Side-chain swaps in a minibinder against a Priestia MarR family regulator

The target is a MarR family winged helix-turn-helix transcriptional regulator from Priestia.

Target sequence: MKYKASQKIEYETALLVRLITSLGPRFRNLEWSEYLLLNELQGKDPSSINELSYNLRLTISTTSRQVSMLETKELVQRFPHPENGKIILITTTPKGKALLQEVQTARKEAYADILYEWSKEELKVLAKQLTRLNDDLRNCKKE

Starting minibinder: GDDDDSPEGRERRKEAALEGIARLIREYEEYLREGENLSPEAREEAERDYERWVALYRRVAAL

Every structure and binding change here comes from a computational model, and none has been measured.

The first mutant swaps binder Leu63 to Lys, and in predicted binding it roughly matches the parent, meaning the best design so far. The leucine, at the binder's C-terminus, rests against target Glu83. Lysine turns that into a salt bridge, while binder Leu24 loses touch with target Thr93. A charge pair at a chain end may gain little over staying in water. The starting design remains the parent.

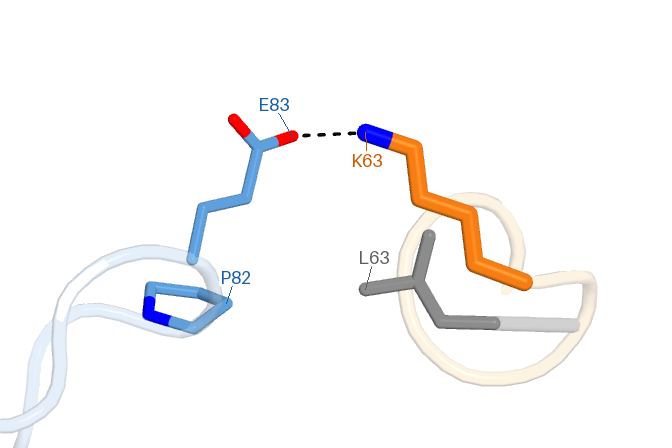
Leu63 to Lys beside target Pro82 and Glu83, with the old side chain gray, the new one orange and target residues blue. Only one of the repeated predictions is pictured each time, with dashes for its possible hydrogen bonds; a bond that most other predictions lack is treated as absent in the text.

Swapping binder Tyr28 to Trp and Arg52 to Glu weakens predicted binding. Tryptophan lies against target Pro94 and Lys97 but lacks the tyrosine's hydrogen bond to that lysine. Glu52 removes a positive charge from near Lys97, which sounds helpful, yet finds no steady partner. Either swap could be responsible, and both are dropped.

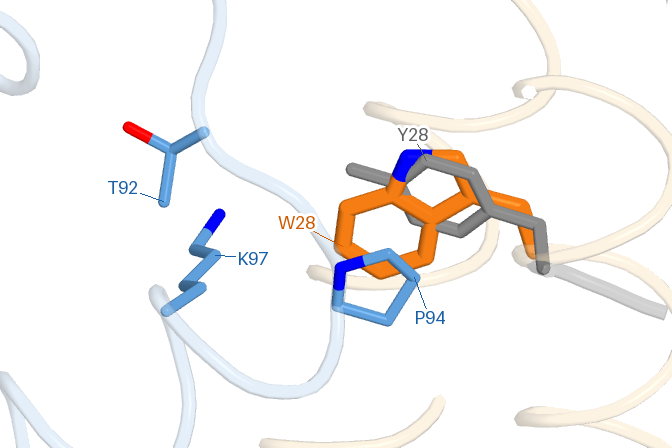
Tyr28 to Trp with target Thr92, Pro94 and Lys97.

There is reason to expect that binder Ala17 to Ser with Arg23 to Lys makes binding stronger. Both sit on the first helix. Serine keeps the alanine's contact with target Pro82 and adds a hydrogen bond to the backbone of Pro80, while Lys23 only grazes target Gln77, where the arginine packed. Binder Arg52 also picks up a hydrogen bond to the backbone of target Asp45. The small hydroxyl is a plausible explanation, but the swaps are not tested separately. This mutant becomes the parent.

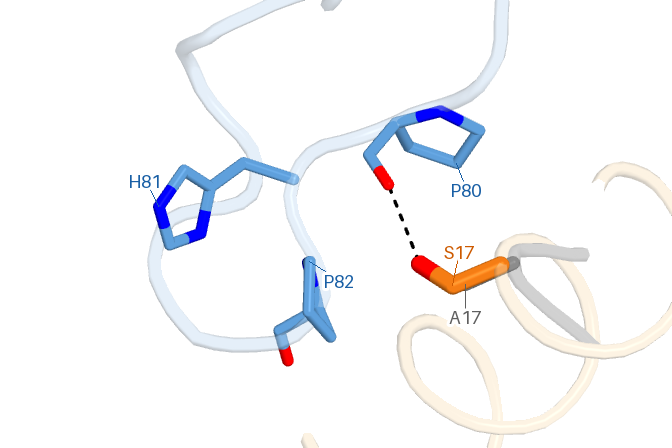
Ala17 to Ser with target Pro80, His81 and Pro82.

With binder Gly20 to Gln and Glu45 to Gln, modelled affinity worsens. Gln20 retains the backbone hydrogen bond to target Gln77, adds another hydrogen bond to it, and leans on both Gln77 and Phe79. On the second helix, position 45 gives up its hydrogen bond to target Gln101. That loss, or the cost of fitting a side chain where glycine sat, may outweigh the added contacts. The parent stays.

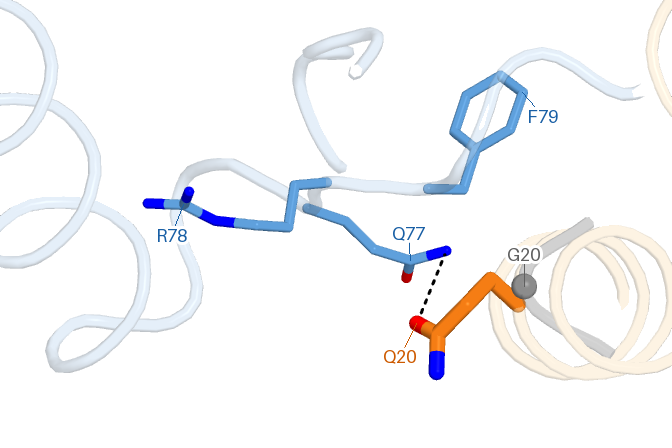
Gly20 to Gln with target Gln77, Arg78 and Phe79.

Binder Arg52 to Lys comes out about affinity-neutral in the prediction. Lysine makes the same hydrogen bond to the backbone of target Asp45 and no longer sits close to the like charge of target Lys97. That suggests the repulsion costs the parent little, and Arg52 stays.

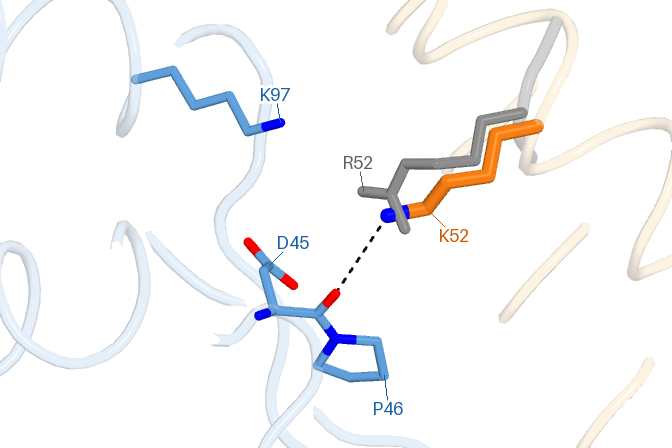
Arg52 to Lys with target Asp45, Pro46 and Lys97.

The mutant with binder Ser17 to Asp is predicted to underperform the parent by a wide margin. Serine hydrogen-bonds to the backbone of target Pro80 and nestles against Pro82, whereas the mutant cannot be placed reliably on the target, so there are no new contacts to read. A likely reason is that aspartate is larger, charged and unable to donate a hydrogen bond to a backbone carbonyl. Ser17 is kept.

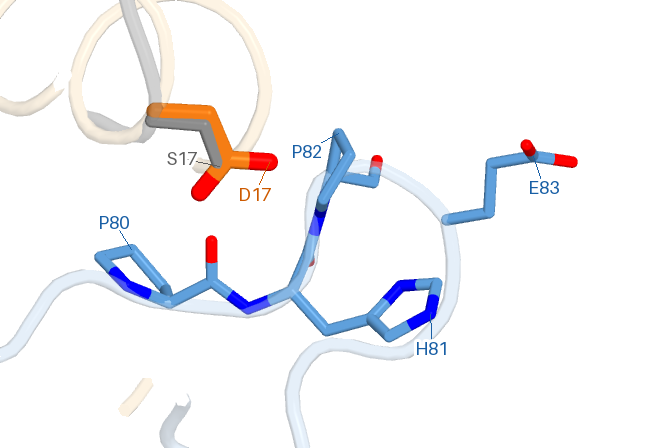
Ser17 to Asp, laid onto the parent's pose, with target Pro80, His81, Pro82 and Glu83.

What binder Asp49 to Arg does to computed binding is weaken it. From the second helix, the aspartate forms a salt bridge with target Lys97, and arginine pairs with target Asp45 instead. Binder Glu45 loses its hydrogen bond to target Gln101, and binder Arg52 is no longer near Lys97. The two salt bridges are apparently not interchangeable, perhaps because the neighbours rearrange too. The swap is dropped.

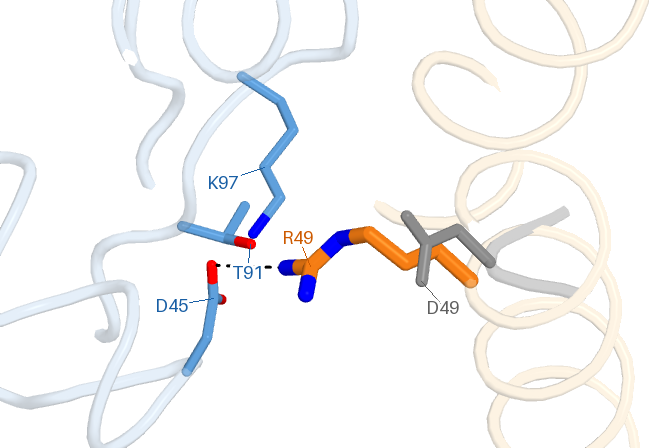
Asp49 to Arg with target Asp45, Thr91 and Lys97.

Binder Val60 to Lys can be expected to make binding weaker. The valine, late in the second helix, touches target Pro82. Lysine does too, and hydrogen-bonds to its backbone. Other contacts appear, including a salt bridge from binder Asp5 to target Lys86, but binder Ser17, Arg52 and Leu63 lose their respective contacts with target Pro82, Asp45 and Glu83. A compact nonpolar side chain may seat this target loop better, and Val60 stays.

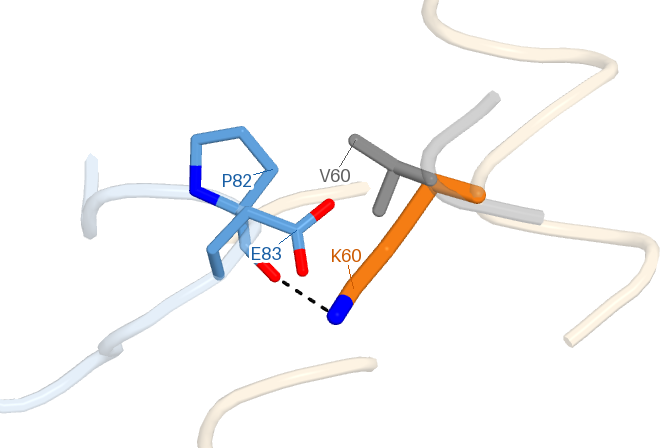
Val60 to Lys with target Pro82 and Glu83.

With binder Tyr28 to Trp and Arg52 to Lys, predicted affinity is more or less maintained. Tryptophan extends the ring's contact from target Pro94 to Lys97, and Lys52 holds the backbone of target Asp45. Binder Glu45 gains a salt bridge to Lys97, and binder Leu24 shifts from target Thr93 to Thr91. Since tryptophan is tolerated here, Glu52 looks the likelier problem in the earlier pairing, although the parent has changed since. Neither swap is kept.

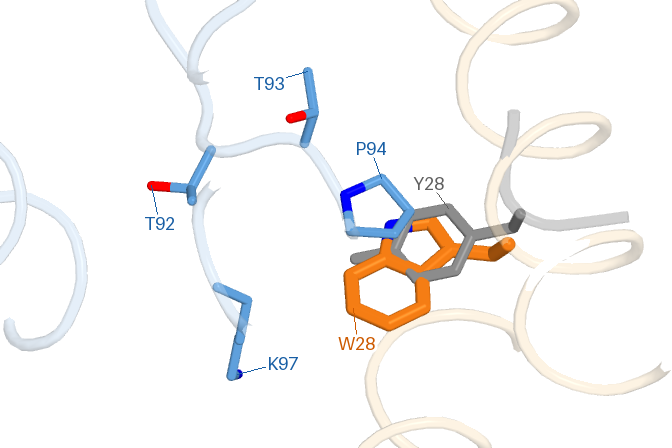
Tyr28 to Trp with target Thr92, Thr93, Pro94 and Lys97.

Binder Asp4 to Phe is computed to be roughly affinity-neutral. The aspartate, in the N-terminal loop, has no lasting contact with the target. Phenylalanine reaches target Gly85 and Lys86, but binder Arg52 lets go of target Asp45, and binder Leu63 of target Glu83. The gains and losses may cancel, and the parent is unchanged.

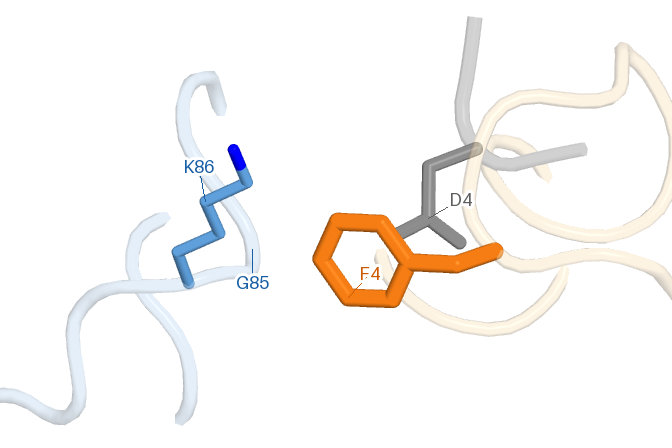
Asp4 to Phe with target Gly85 and Lys86.

The mutant with binder Arg13 to Asn outperforms the parent in predicted binding. The arginine, on the first helix, lies across target Asn84 and Gly85. Asparagine instead hydrogen-bonds to the backbone of His81 and Pro82 in the same loop. A short amide probably grips that backbone with less loss of freedom than a long, flexible side chain pays to pack. The gain comes even though binder Arg52 loses its bond to target Asp45, and Asn13 is carried forward.

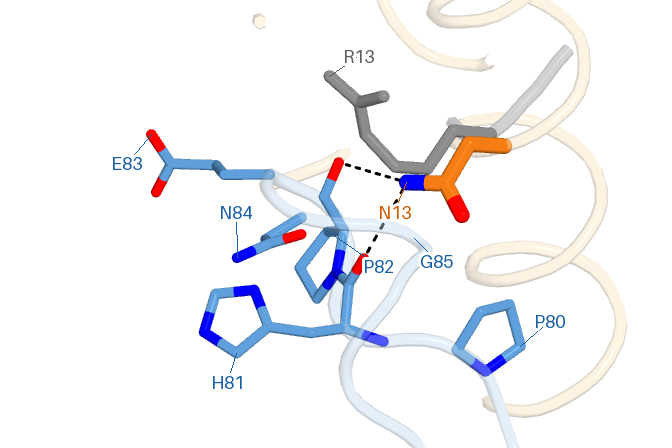
Arg13 to Asn with the target stretch from Pro80 to Gly85.

Swapping binder Ala16 to Arg and Leu24 to Val leaves modelled binding about as it is. Arginine only brushes target Pro80, where alanine packed. Leu24 lightly touches target Gln77 and Thr91 through Pro94 in this parent, and the shorter valine skims just Gln77 and Thr91. Binder Gly20, Tyr31 and Trp53 also lose their respective contacts with target Gln77, Ala98 and Pro46. The contacts do not explain why this costs so little. The parent stays.

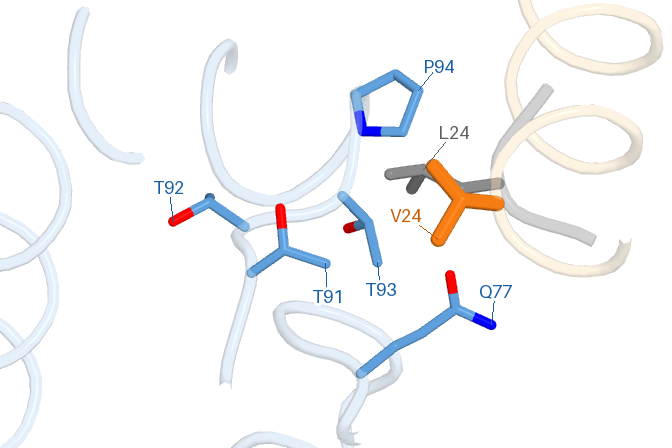
Leu24 to Val with target Gln77, Thr91, Thr92, Thr93 and Pro94.

There is reason to expect weaker binding from binder Gly20 to Leu with Tyr31 to Phe. Leucine keeps the backbone hydrogen bond to target Gln77 and reaches Phe79, while phenylalanine covers target Pro94 and Ala98 as tyrosine did. However, binder Ala16 comes off target Pro80, and binder Trp53 off target Pro46. Bulk at position 20 may push the surfaces apart, which would fit the Gln20 mutant too, though neither tests it alone. Both swaps are dropped.

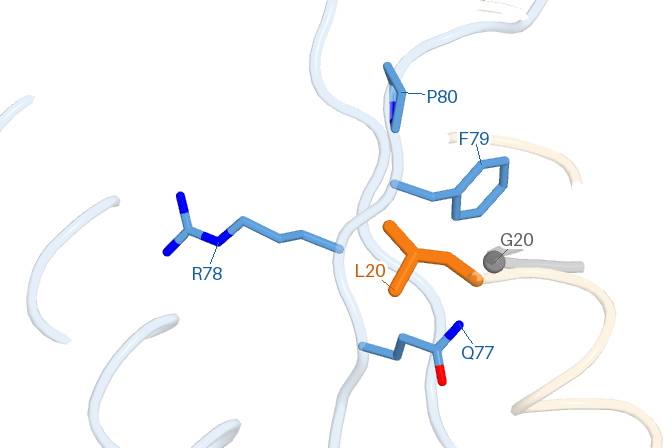
Gly20 to Leu with target Gln77, Arg78, Phe79 and Pro80.

With binder Ile21 to Tyr, computed affinity falls. Both side chains sit against target Phe79 from the first helix, so the contacts offer no clear cause. The larger, more polar ring may simply fit the space less well. Ile21 is retained.

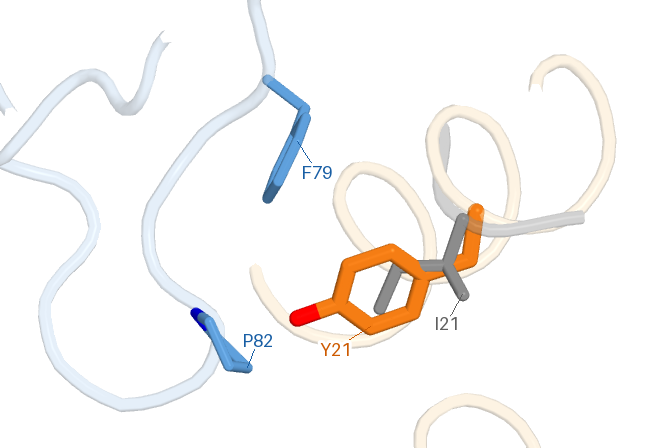
Ile21 to Tyr with target Phe79 and Pro82.

Binder Glu27 to Ala with Leu56 to Phe is predicted to be affinity-enhancing. Alanine still touches target Pro94, suggesting that this contact needs no carboxylate. On the second helix, Leu56 has no steady partner, whereas phenylalanine reaches target Phe79 and Pro82, both good surfaces for an aromatic ring. Binder Leu24 settles onto target Thr91, and binder Glu45 loses its bond to target Gln101. The ring is an appealing explanation, but the gain belongs to the pair, and both go into the parent.

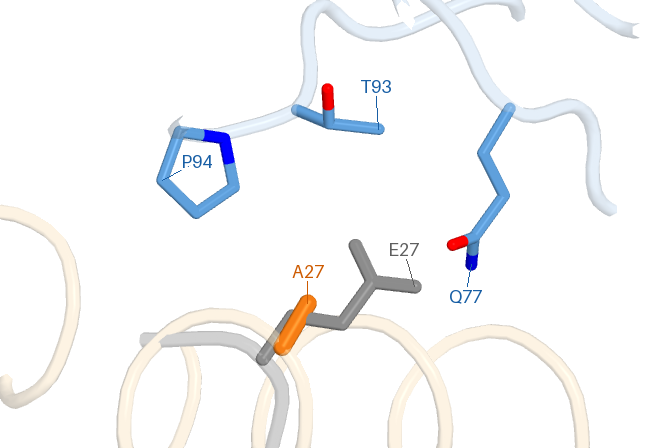
Glu27 to Ala with target Gln77, Thr93 and Pro94.

The mutant with binder Ser17 to Met and Leu24 to Ser falls far short of the parent in predicted binding. No trustworthy bound arrangement emerges. Methionine cannot reproduce the serine's hydrogen bond to the backbone of target Pro80 and may crowd Pro82, while Ser24 removes most of the side chain that covered target Thr91 and Thr93. Either or both could be the cause, and neither is kept.

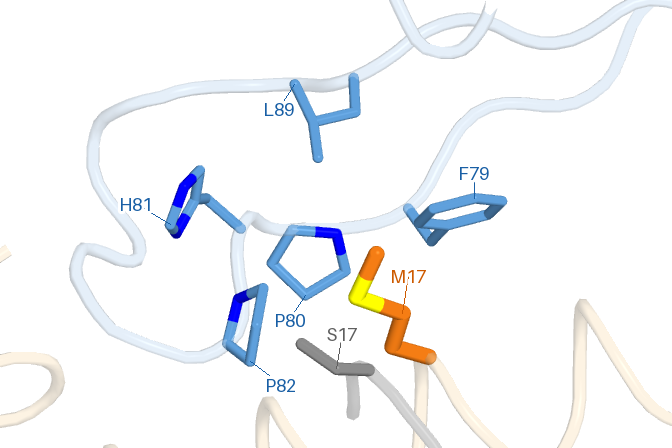
Ser17 to Met with target Phe79, Pro80, His81, Pro82 and Leu89.

Swapping binder Leu24 to Gln and Trp53 to Tyr leaves predicted binding much the same. Glutamine stays against target Thr91, gives up Thr93, and hydrogen-bonds to Gln77, Thr91 and the backbone of Thr92. Tyrosine trades the tryptophan's packing against target Phe79 and Thr91 for hydrogen bonds to Asp45 and Thr91, and binder Arg52 regains the Asp45 backbone. The new bonds may only repay the lost packing and the cost of pulling polar groups from water. The parent stands.

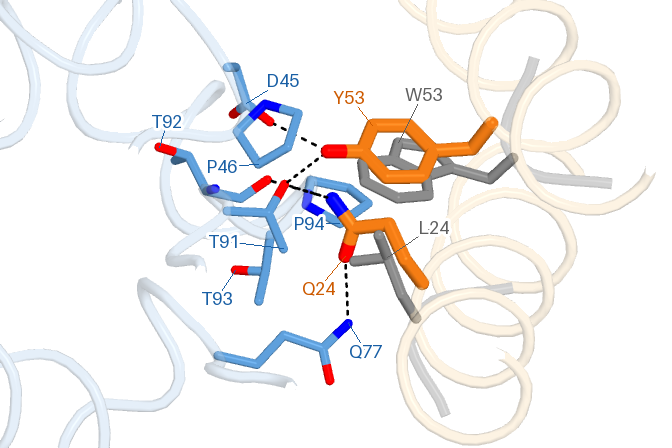
Leu24 to Gln and Trp53 to Tyr with target Asp45, Pro46, Gln77 and Thr91 through Pro94.

The best design overall carries Arg13 to Asn, Ala17 to Ser, Arg23 to Lys, Glu27 to Ala and Leu56 to Phe. It is predicted to bind far better than the starting design, with a confidently modelled interface.

Its sequence: GDDDDSPEGRERNKEASLEGIAKLIRAYEEYLREGENLSPEAREEAERDYERWVAFYRRVAAL

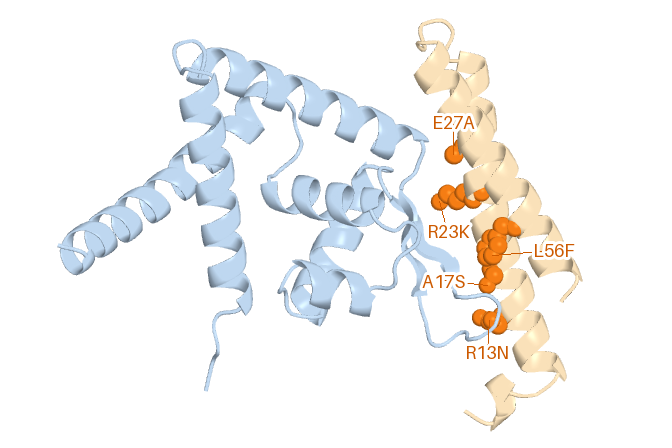
The whole final complex, with the target pale blue, the binder pale orange and the side chains that differ from the start as orange spheres.

Along target Pro80 to Pro82, the predictions favor short, neutral side chains that hydrogen-bond to the backbone. Binder Asn13 is the clearest case because it is tested alone, and Ser17 arrives as part of a favorable pair. Avoid aspartate at 17, and probably bulky residues there too.

Around target Phe79, Pro80 and Pro82, they favor well-fitted nonpolar packing from binder Ala16, Ile21, Trp53, Phe56 and Val60, and they disfavor tyrosine at 21 and lysine at 60. Glycine looks safest at binder position 20, where the backbone bonds to target Gln77, although larger residues there are only tried alongside other swaps.

Across target Thr91 to Ala98, the favored binder packs with Leu24, Ala27, Tyr28 and Tyr31 and offers the acidic Asp49 to target Lys97, a charge best not reversed. Binder positions 24, 28 and 53 accept some alternatives in paired swaps, and Phe4, Lys52 and Lys63 make little predicted difference. Extra contacts alone are a poor guide, since several mutants add them with no gain in computed binding.